Scientist: The target is ribosomal protein bL27 from Phytoplasma australiense: ASKKGAGSTRNGRDSHSKRLGAKLSDGQIAKAGSIIYRQRGTKIYPGFNVGLGGDDTLFAKISGIIKYESKRGNRKKVSVYPQ

The starting antibody Fv is: VH: EVQLVESGGGLVQPGGSLRLSCAASGFTFSKYWMNWVRQAPGKGLEWVGEIEKGKYDPTTHYAESVKGRFTISRDDSKNSLYLQMNSLKTEDTAVYYCARMEMKLEDDRYHLHGLDPWGQGTTVTVSS VL: DIVMTQTPLSLSVTPGQPASISCKSSQSFDPDDGPQNFNWVLQKPGQSPQRLIYEASKRASGVPDRFSGSGSGTDFTLKISRVEAEDVGVYYCMQLMGLSTFGQGTKLEIK

Predicted structure:
Amino acid sequence: ASKKGAGSTRNGRDSHSKRLGAKLSDGQIAKAGSIIYRQRGTKIYPGFNVGLGGDDTLFAKISGIIKYESKRGNRKKVSVYPQ
Amino acid sequence: EVQLVESGGGLVQPGGSLRLSCAASGFTFSKYWMNWVRQAPGKGLEWVGEIEKGKYDPTTHYAESVKGRFTISRDDSKNSLYLQMNSLKTEDTAVYYCARMEMKLEDDRYHLHGLDPWGQGTTVTVSS
Amino acid sequence: DIVMTQTPLSLSVTPGQPASISCKSSQSFDPDDGPQNFNWVLQKPGQSPQRLIYEASKRASGVPDRFSGSGSGTDFTLKISRVEAEDVGVYYCMQLMGLSTFGQGTKLEIK
């Protein structure tokens, strides 16, 4: 279904929705190097075995299970744990 | 003309402290991970630690041999990387290099391409 | 820690002859990740280290094509097809899978 029109078309939606936000969810298995979360700025911080790319994209440094966690203060982080 | 220049090396007694600096130019420093690598006289290269990008609380990792004694920090407004060395031991005697971690996004995956460039090094001597 | 073990530790080569250096990792590189997390680094006498090979087999900018890297899993090899005098120095393998570590180094000398 489309969010934007009277009809049920999907024009343009996939292009916009792929730019920011979670690409892999809590509990999913990531492969090393895989993109976990795309962001502008550091809304979510890299935790255990997660790296922060030059464009603030979070990626898995190892293969493993993704876990979103609270960081000190009001901040959040995402980690990858080996199976 | 990407450049890294280390400074702050010198002679220090065991148990002392020393702070190394690495001045970066020719690239957008704030977007890159940075590393410290050392080389004891006549010995091979030893990775000391890394600091990822981040404005407030960048992630750091350390070799076991220096964990708890060394602290890596960065000041992106000054394009500078730092290594604070506390509780120095004679085995910390080495040339200390800073180096930039090159990364590239390929096929929807991040690849670590390794350290490029390296600075010229600064010498730390820990001796009674 | 992931241990990188180089052999030989020293190599004396007649100019124009080939050279080969092996590096073994205590932990296997994941085949699905490819060899992107493995480097060769060269330190020429009196100089800072420089990247030679990245992703196990790709030459860094300015590196002559007589240098080639190969390997997978735990075993990696650097080959020089025809050694030249400028190739003298110490060659290190380096892993980037976990907390980075180097091999012990292989000193290449001209015989």

Where do they meet?

Colleague: The antibody covers target strands carrying L52, F59 and K61, plus the A32–G33 loop. All structures and outcomes here are computed predictions, untested by experiment. Numbering is sequential along each chain, and residues without a chain label are the target's.

Scientist: The first mutant is heavy-chain Y56D with light-chain P35V/G98S, replacing residues without steady target contacts. Does it damage the interface?

Colleague: No, it likely benefits binding, and becomes the parent sequence. Light-chain V35 forms a backbone hydrogen bond with A32, plausibly using the amide hydrogen proline lacks, and light-chain S98 hydrogen-bonds to N49. No substitution can be credited alone.

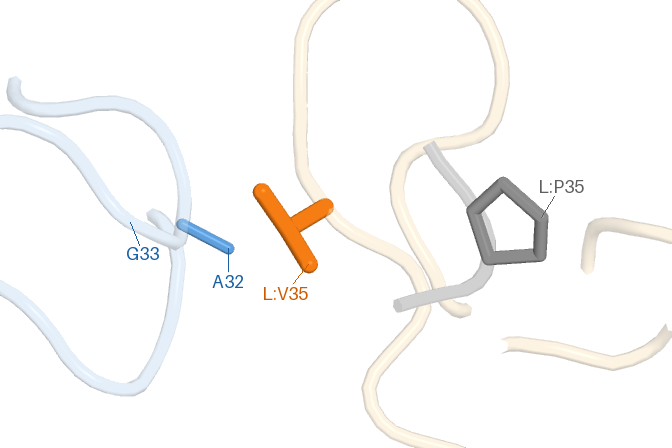
Light-chain P35V near target A32 and G33, with the old binder overlaid on the new pose (old side chain gray, new orange, target blue). The close-ups each come from a single predicted structure, whose polar contacts are dashed; only those that persist from model to model count as bonds in the text.

Scientist: Would heavy-chain T59M with light-chain D30S/N37R destabilise the complex? The old residues respectively graze P46, hydrogen-bond to S63 and graze K61.

Colleague: No, stability likely stays the same. The methionine rests against P46, but heavy-chain E50 loses its K61 salt bridge, so gains and losses may cancel.

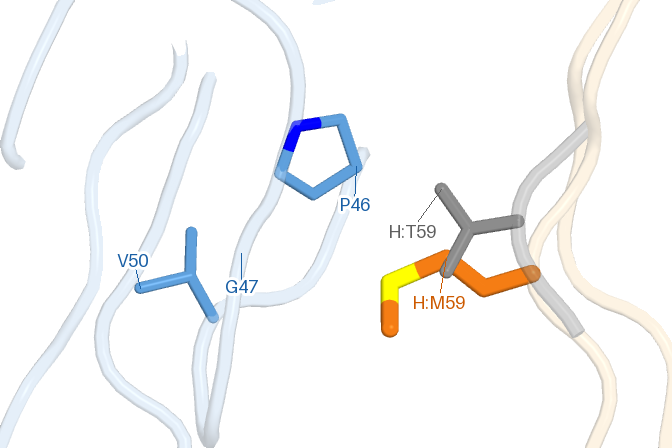
Heavy-chain T59M near target P46, G47 and V50.

Scientist: Does heavy-chain K53L/D108V with light-chain D30T improve on the parent sequence? The lysine contacts L52 and G54 and pairs with D56; the aspartates touch G33 and I35, and S63, respectively.

Colleague: No, predicted binding is on a par. Leucine keeps the L52 contact, and valine's backbone hydrogen bond with I35 may help offset lost salt bridges.

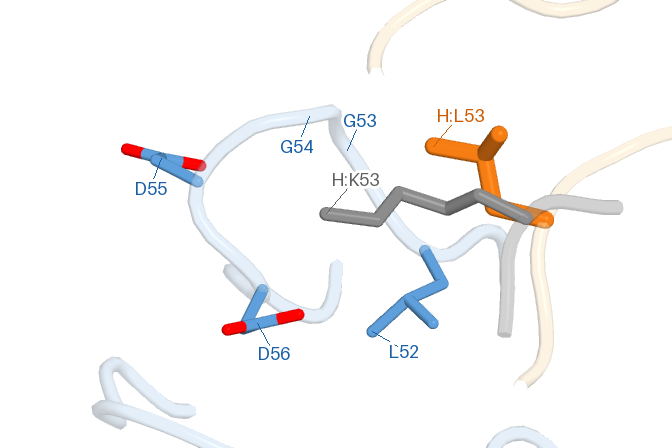
Heavy-chain K53L beside target L52 through D56.

Scientist: Does heavy-chain W33Y/K53S with light-chain V35N damage the interface? The tryptophan lies against G51, L52, F59 and K61, the lysine pairs with D56, and the valine bonds to A32.

Colleague: Yes, binding likely suffers greatly. Tyrosine and serine hydrogen-bond to the L52 backbone, but the tryptophan's broad packing, the D56 pairing and the A32 bond disappear. The smaller ring probably cannot cover these strands.

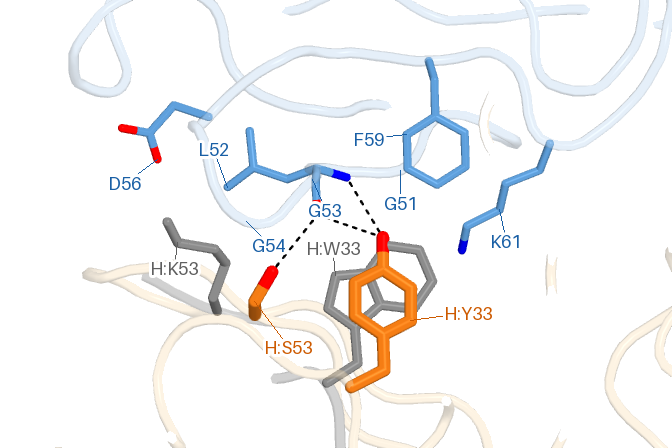
Heavy-chain W33Y/K53S near target L52, D56, F59 and K61.

Scientist: Heavy-chain E106 has no steady target contact. Would E106I destabilise the complex?

Colleague: No, stability is likely unchanged. Isoleucine finds no partner either, which may explain the tolerance.

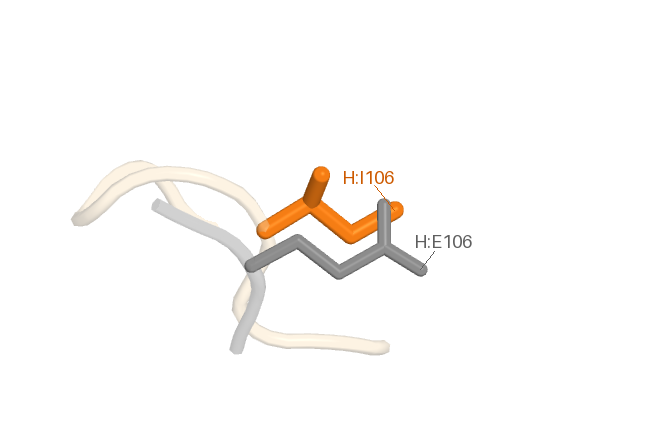
Heavy-chain E106I, with no target residue close enough to draw.

Scientist: Does heavy-chain K53F/D108F/Y110Q improve binding? The lysine pairs with D56 and the aspartate grazes I35. The tyrosine covers G53, T57 and F59, hydrogen-bonding to D55 and, through its backbone, G33.

Colleague: No, predicted binding declines sharply. The antibody cannot be placed reliably, so its new contacts are unknown. Losing the tyrosine is a plausible cause, though not isolated.

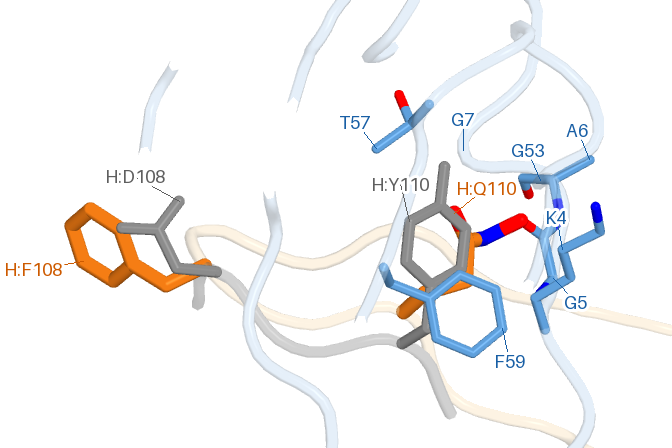
Heavy-chain D108F/Y110Q with target K4 through G7, T57 and F59, the old binder overlaid on the new pose.

Scientist: Does heavy-chain W33V/Y110L with light-chain D33Q harm the interface? It replaces both aromatics on F59 and an aspartate paired with K31.

Colleague: Yes, binding likely suffers, and the pose shifts. Valine and glutamine make no steady contact. Leucine retains G33 and F59 but not T57 or D55, suggesting that smaller aliphatic side chains cannot span this surface.

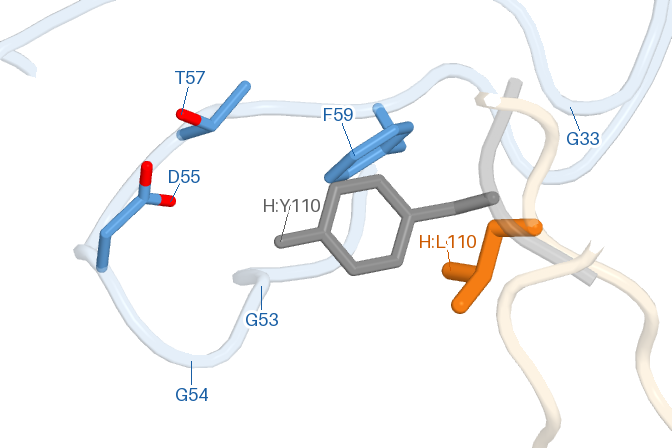
Heavy-chain Y110L near target G33, D55, T57 and F59.

Scientist: Would heavy-chain K53S alone, replacing the partner of D56, destabilise the complex?

Colleague: No, stability likely holds. Serine hydrogen-bonds to the L52 and G53 backbones, perhaps compensating for the salt bridge. That points to heavy-chain W33Y or light-chain V35N in the earlier decline.

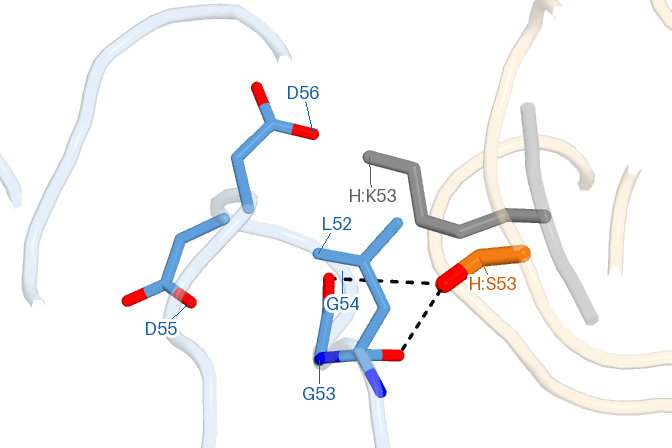
Heavy-chain K53S beside target L52 through D56.

Scientist: Does heavy-chain M103I/E106I with light-chain D30L improve on the parent sequence? The methionine contacts G53 and F59, the glutamate nothing steadily, and the aspartate S63.

Colleague: Yes, predicted binding improves, making this the parent sequence. Heavy-chain I103 only brushes F59, and light-chain L30 brushes S63. Heavy-chain Y110 gains packing against I35, but it also does with heavy-chain E106I alone, so the contacts don't explain the gain.

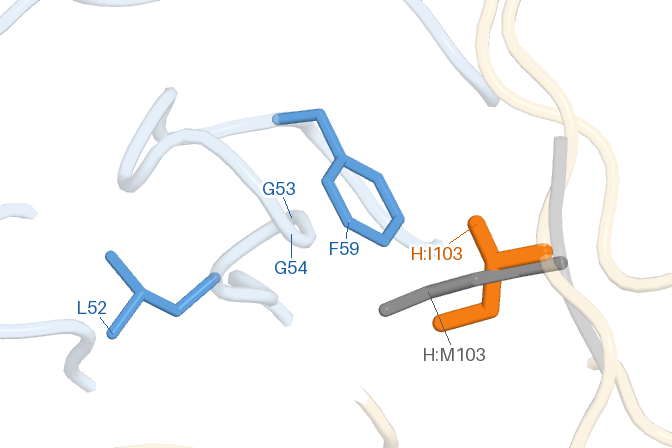
Heavy-chain M103I near target G53 and F59.

Scientist: Does heavy-chain K53N/R109W with light-chain P31I damage the interface? The lysine pairs with D56, the arginine hydrogen-bonds to the A32 backbone and touches G33, and the proline has no steady partner.

Colleague: Yes, binding likely suffers. Asparagine bonds to the G53 backbone, while tryptophan spreads over K31 through S34 without the A32 bond. That loop may favor hydrogen bonding over bulk.

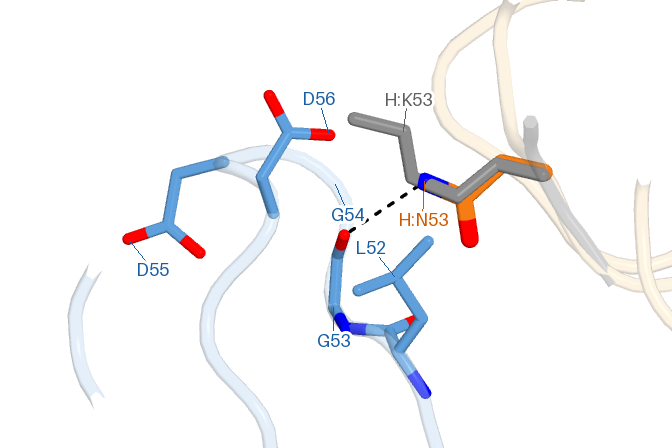
Heavy-chain K53N beside target L52 through D56.

Scientist: Would light-chain P31T, at that same non-contacting proline, destabilise the complex?

Colleague: No, stability likely stays the same. Despite some new contacts elsewhere, threonine also stays off the target, probably explaining the tolerance.

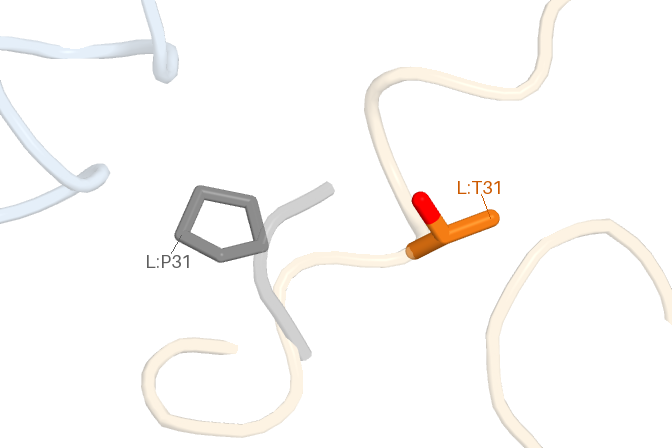
Light-chain P31T, the old binder overlaid on the new pose, with no target residue close enough to draw.

Scientist: Does heavy-chain I103L/L105W/Y110S improve binding? The isoleucine grazes F59, the leucine contacts I35, and the tyrosine spans I35, D55, T57 and F59.

Colleague: No, predicted binding falls steeply. Tryptophan takes over many of the tyrosine's contacts, but the pose shifts and heavy-chain W33 and E50 lose K61. Apparently, filling this patch from another position disturbs the rest.

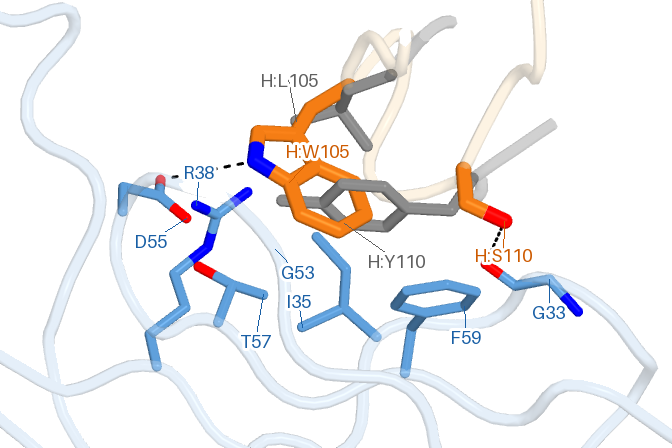
Heavy-chain L105W/Y110S near target I35, D55, T57 and F59.

Scientist: Does heavy-chain K53Y/T59W/L105W damage the interface? The old residues respectively pair with D56, graze P46 and contact I35.

Colleague: Yes, binding likely suffers greatly. The new rings reach G54, P46 and I35, among others, but heavy-chain Y110 loses I35, D55 and T57. Their combined bulk may dislodge it.

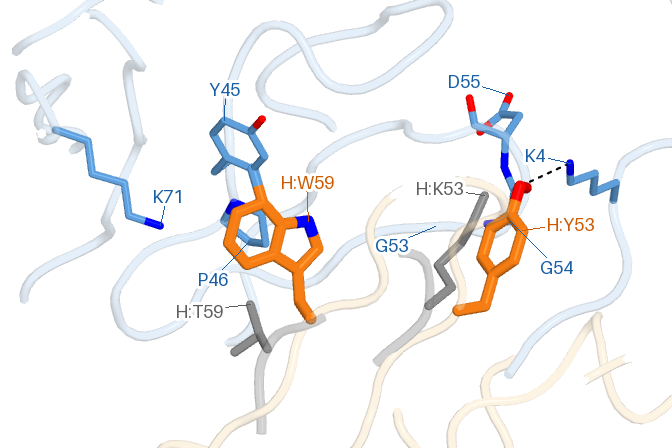
Heavy-chain K53Y/T59W near target K4, Y45, P46 and G54.

Scientist: Heavy-chain E52 hydrogen-bonds to the L52 backbone. Would E52Q destabilise the complex?

Colleague: No, the complex is likely stabilised, and this becomes the parent sequence. Glutamine bonds to both the V50 and L52 backbones and rests against P46. Its amide can donate as well as accept hydrogen bonds, which probably suits exposed strand backbone. Nearby, heavy-chain D56 gains a salt bridge with R75.

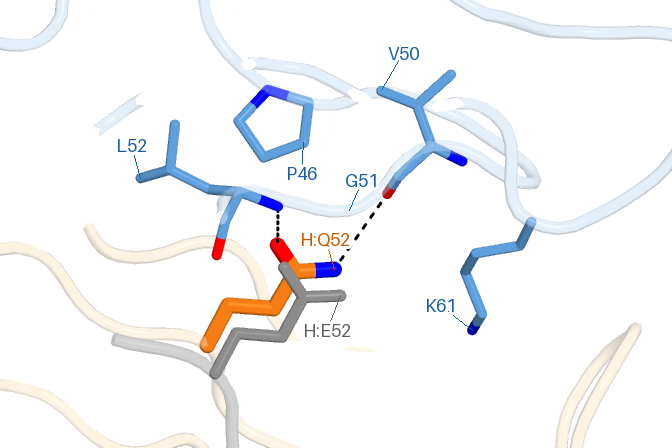
Heavy-chain E52Q near target P46, V50 and L52.

Scientist: Does heavy-chain Q52W/D57G with light-chain M97S improve binding? Besides that backbone-bonding glutamine, it replaces an aspartate paired with K71 and R75 and a methionine against I62.

Colleague: No, predicted binding declines. Tryptophan covers P46, G51 and L52, and serine bonds to K61, but these probably cannot repay the lost hydrogen bonds, salt bridges and I62 packing.

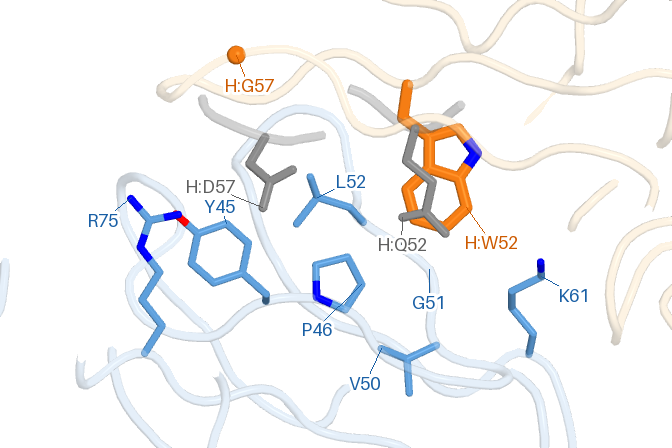
Heavy-chain Q52W/D57G near target P46, V50, L52 and R75.

Scientist: Which design is best overall?

Colleague: Heavy-chain E52Q/Y56D/M103I/E106I with light-chain D30L/P35V/G98S has a confidently modelled interface and is predicted to bind far better than the start: VH: EVQLVESGGGLVQPGGSLRLSCAASGFTFSKYWMNWVRQAPGKGLEWVGEIQKGKDDPTTHYAESVKGRFTISRDDSKNSLYLQMNSLKTEDTAVYYCARMEIKLIDDRYHLHGLDPWGQGTTVTVSS VL: DIVMTQTPLSLSVTPGQPASISCKSSQSFLPDDGVQNFNWVLQKPGQSPQRLIYEASKRASGVPDRFSGSGSGTDFTLKISRVEAEDVGVYYCMQLMSLSTFGQGTKLEIK

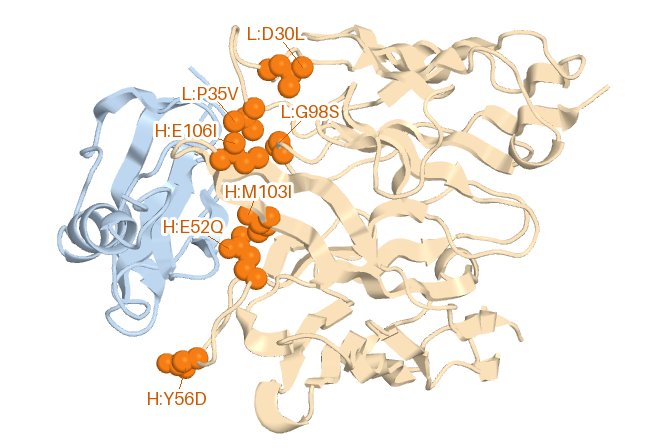
The final complex, target pale blue and binder pale orange, with substituted side chains as orange spheres.

Scientist: What does this target want from a binder?

Colleague: The predictions favor two large aromatics around F59: heavy-chain W33 and Y110. Every mutant replacing either fares worse, though always alongside other substitutions. They also favor hydrogen bonds to the target's backbone, most clearly from glutamine at heavy-chain 52 and possibly from heavy-chain R109. Around these, the best design sets acidic heavy-chain E50, D56 and D57 against target K61, K71 and R75, with light-chain V35 on A32 and light-chain S98 bonded to N49.

Heavy-chain 53 tolerates serine, heavy-chain 106 isoleucine and light-chain 31 threonine. The predictions discourage shrinking the central aromatics or crowding them with extra bulky rings, even when those rings add contacts.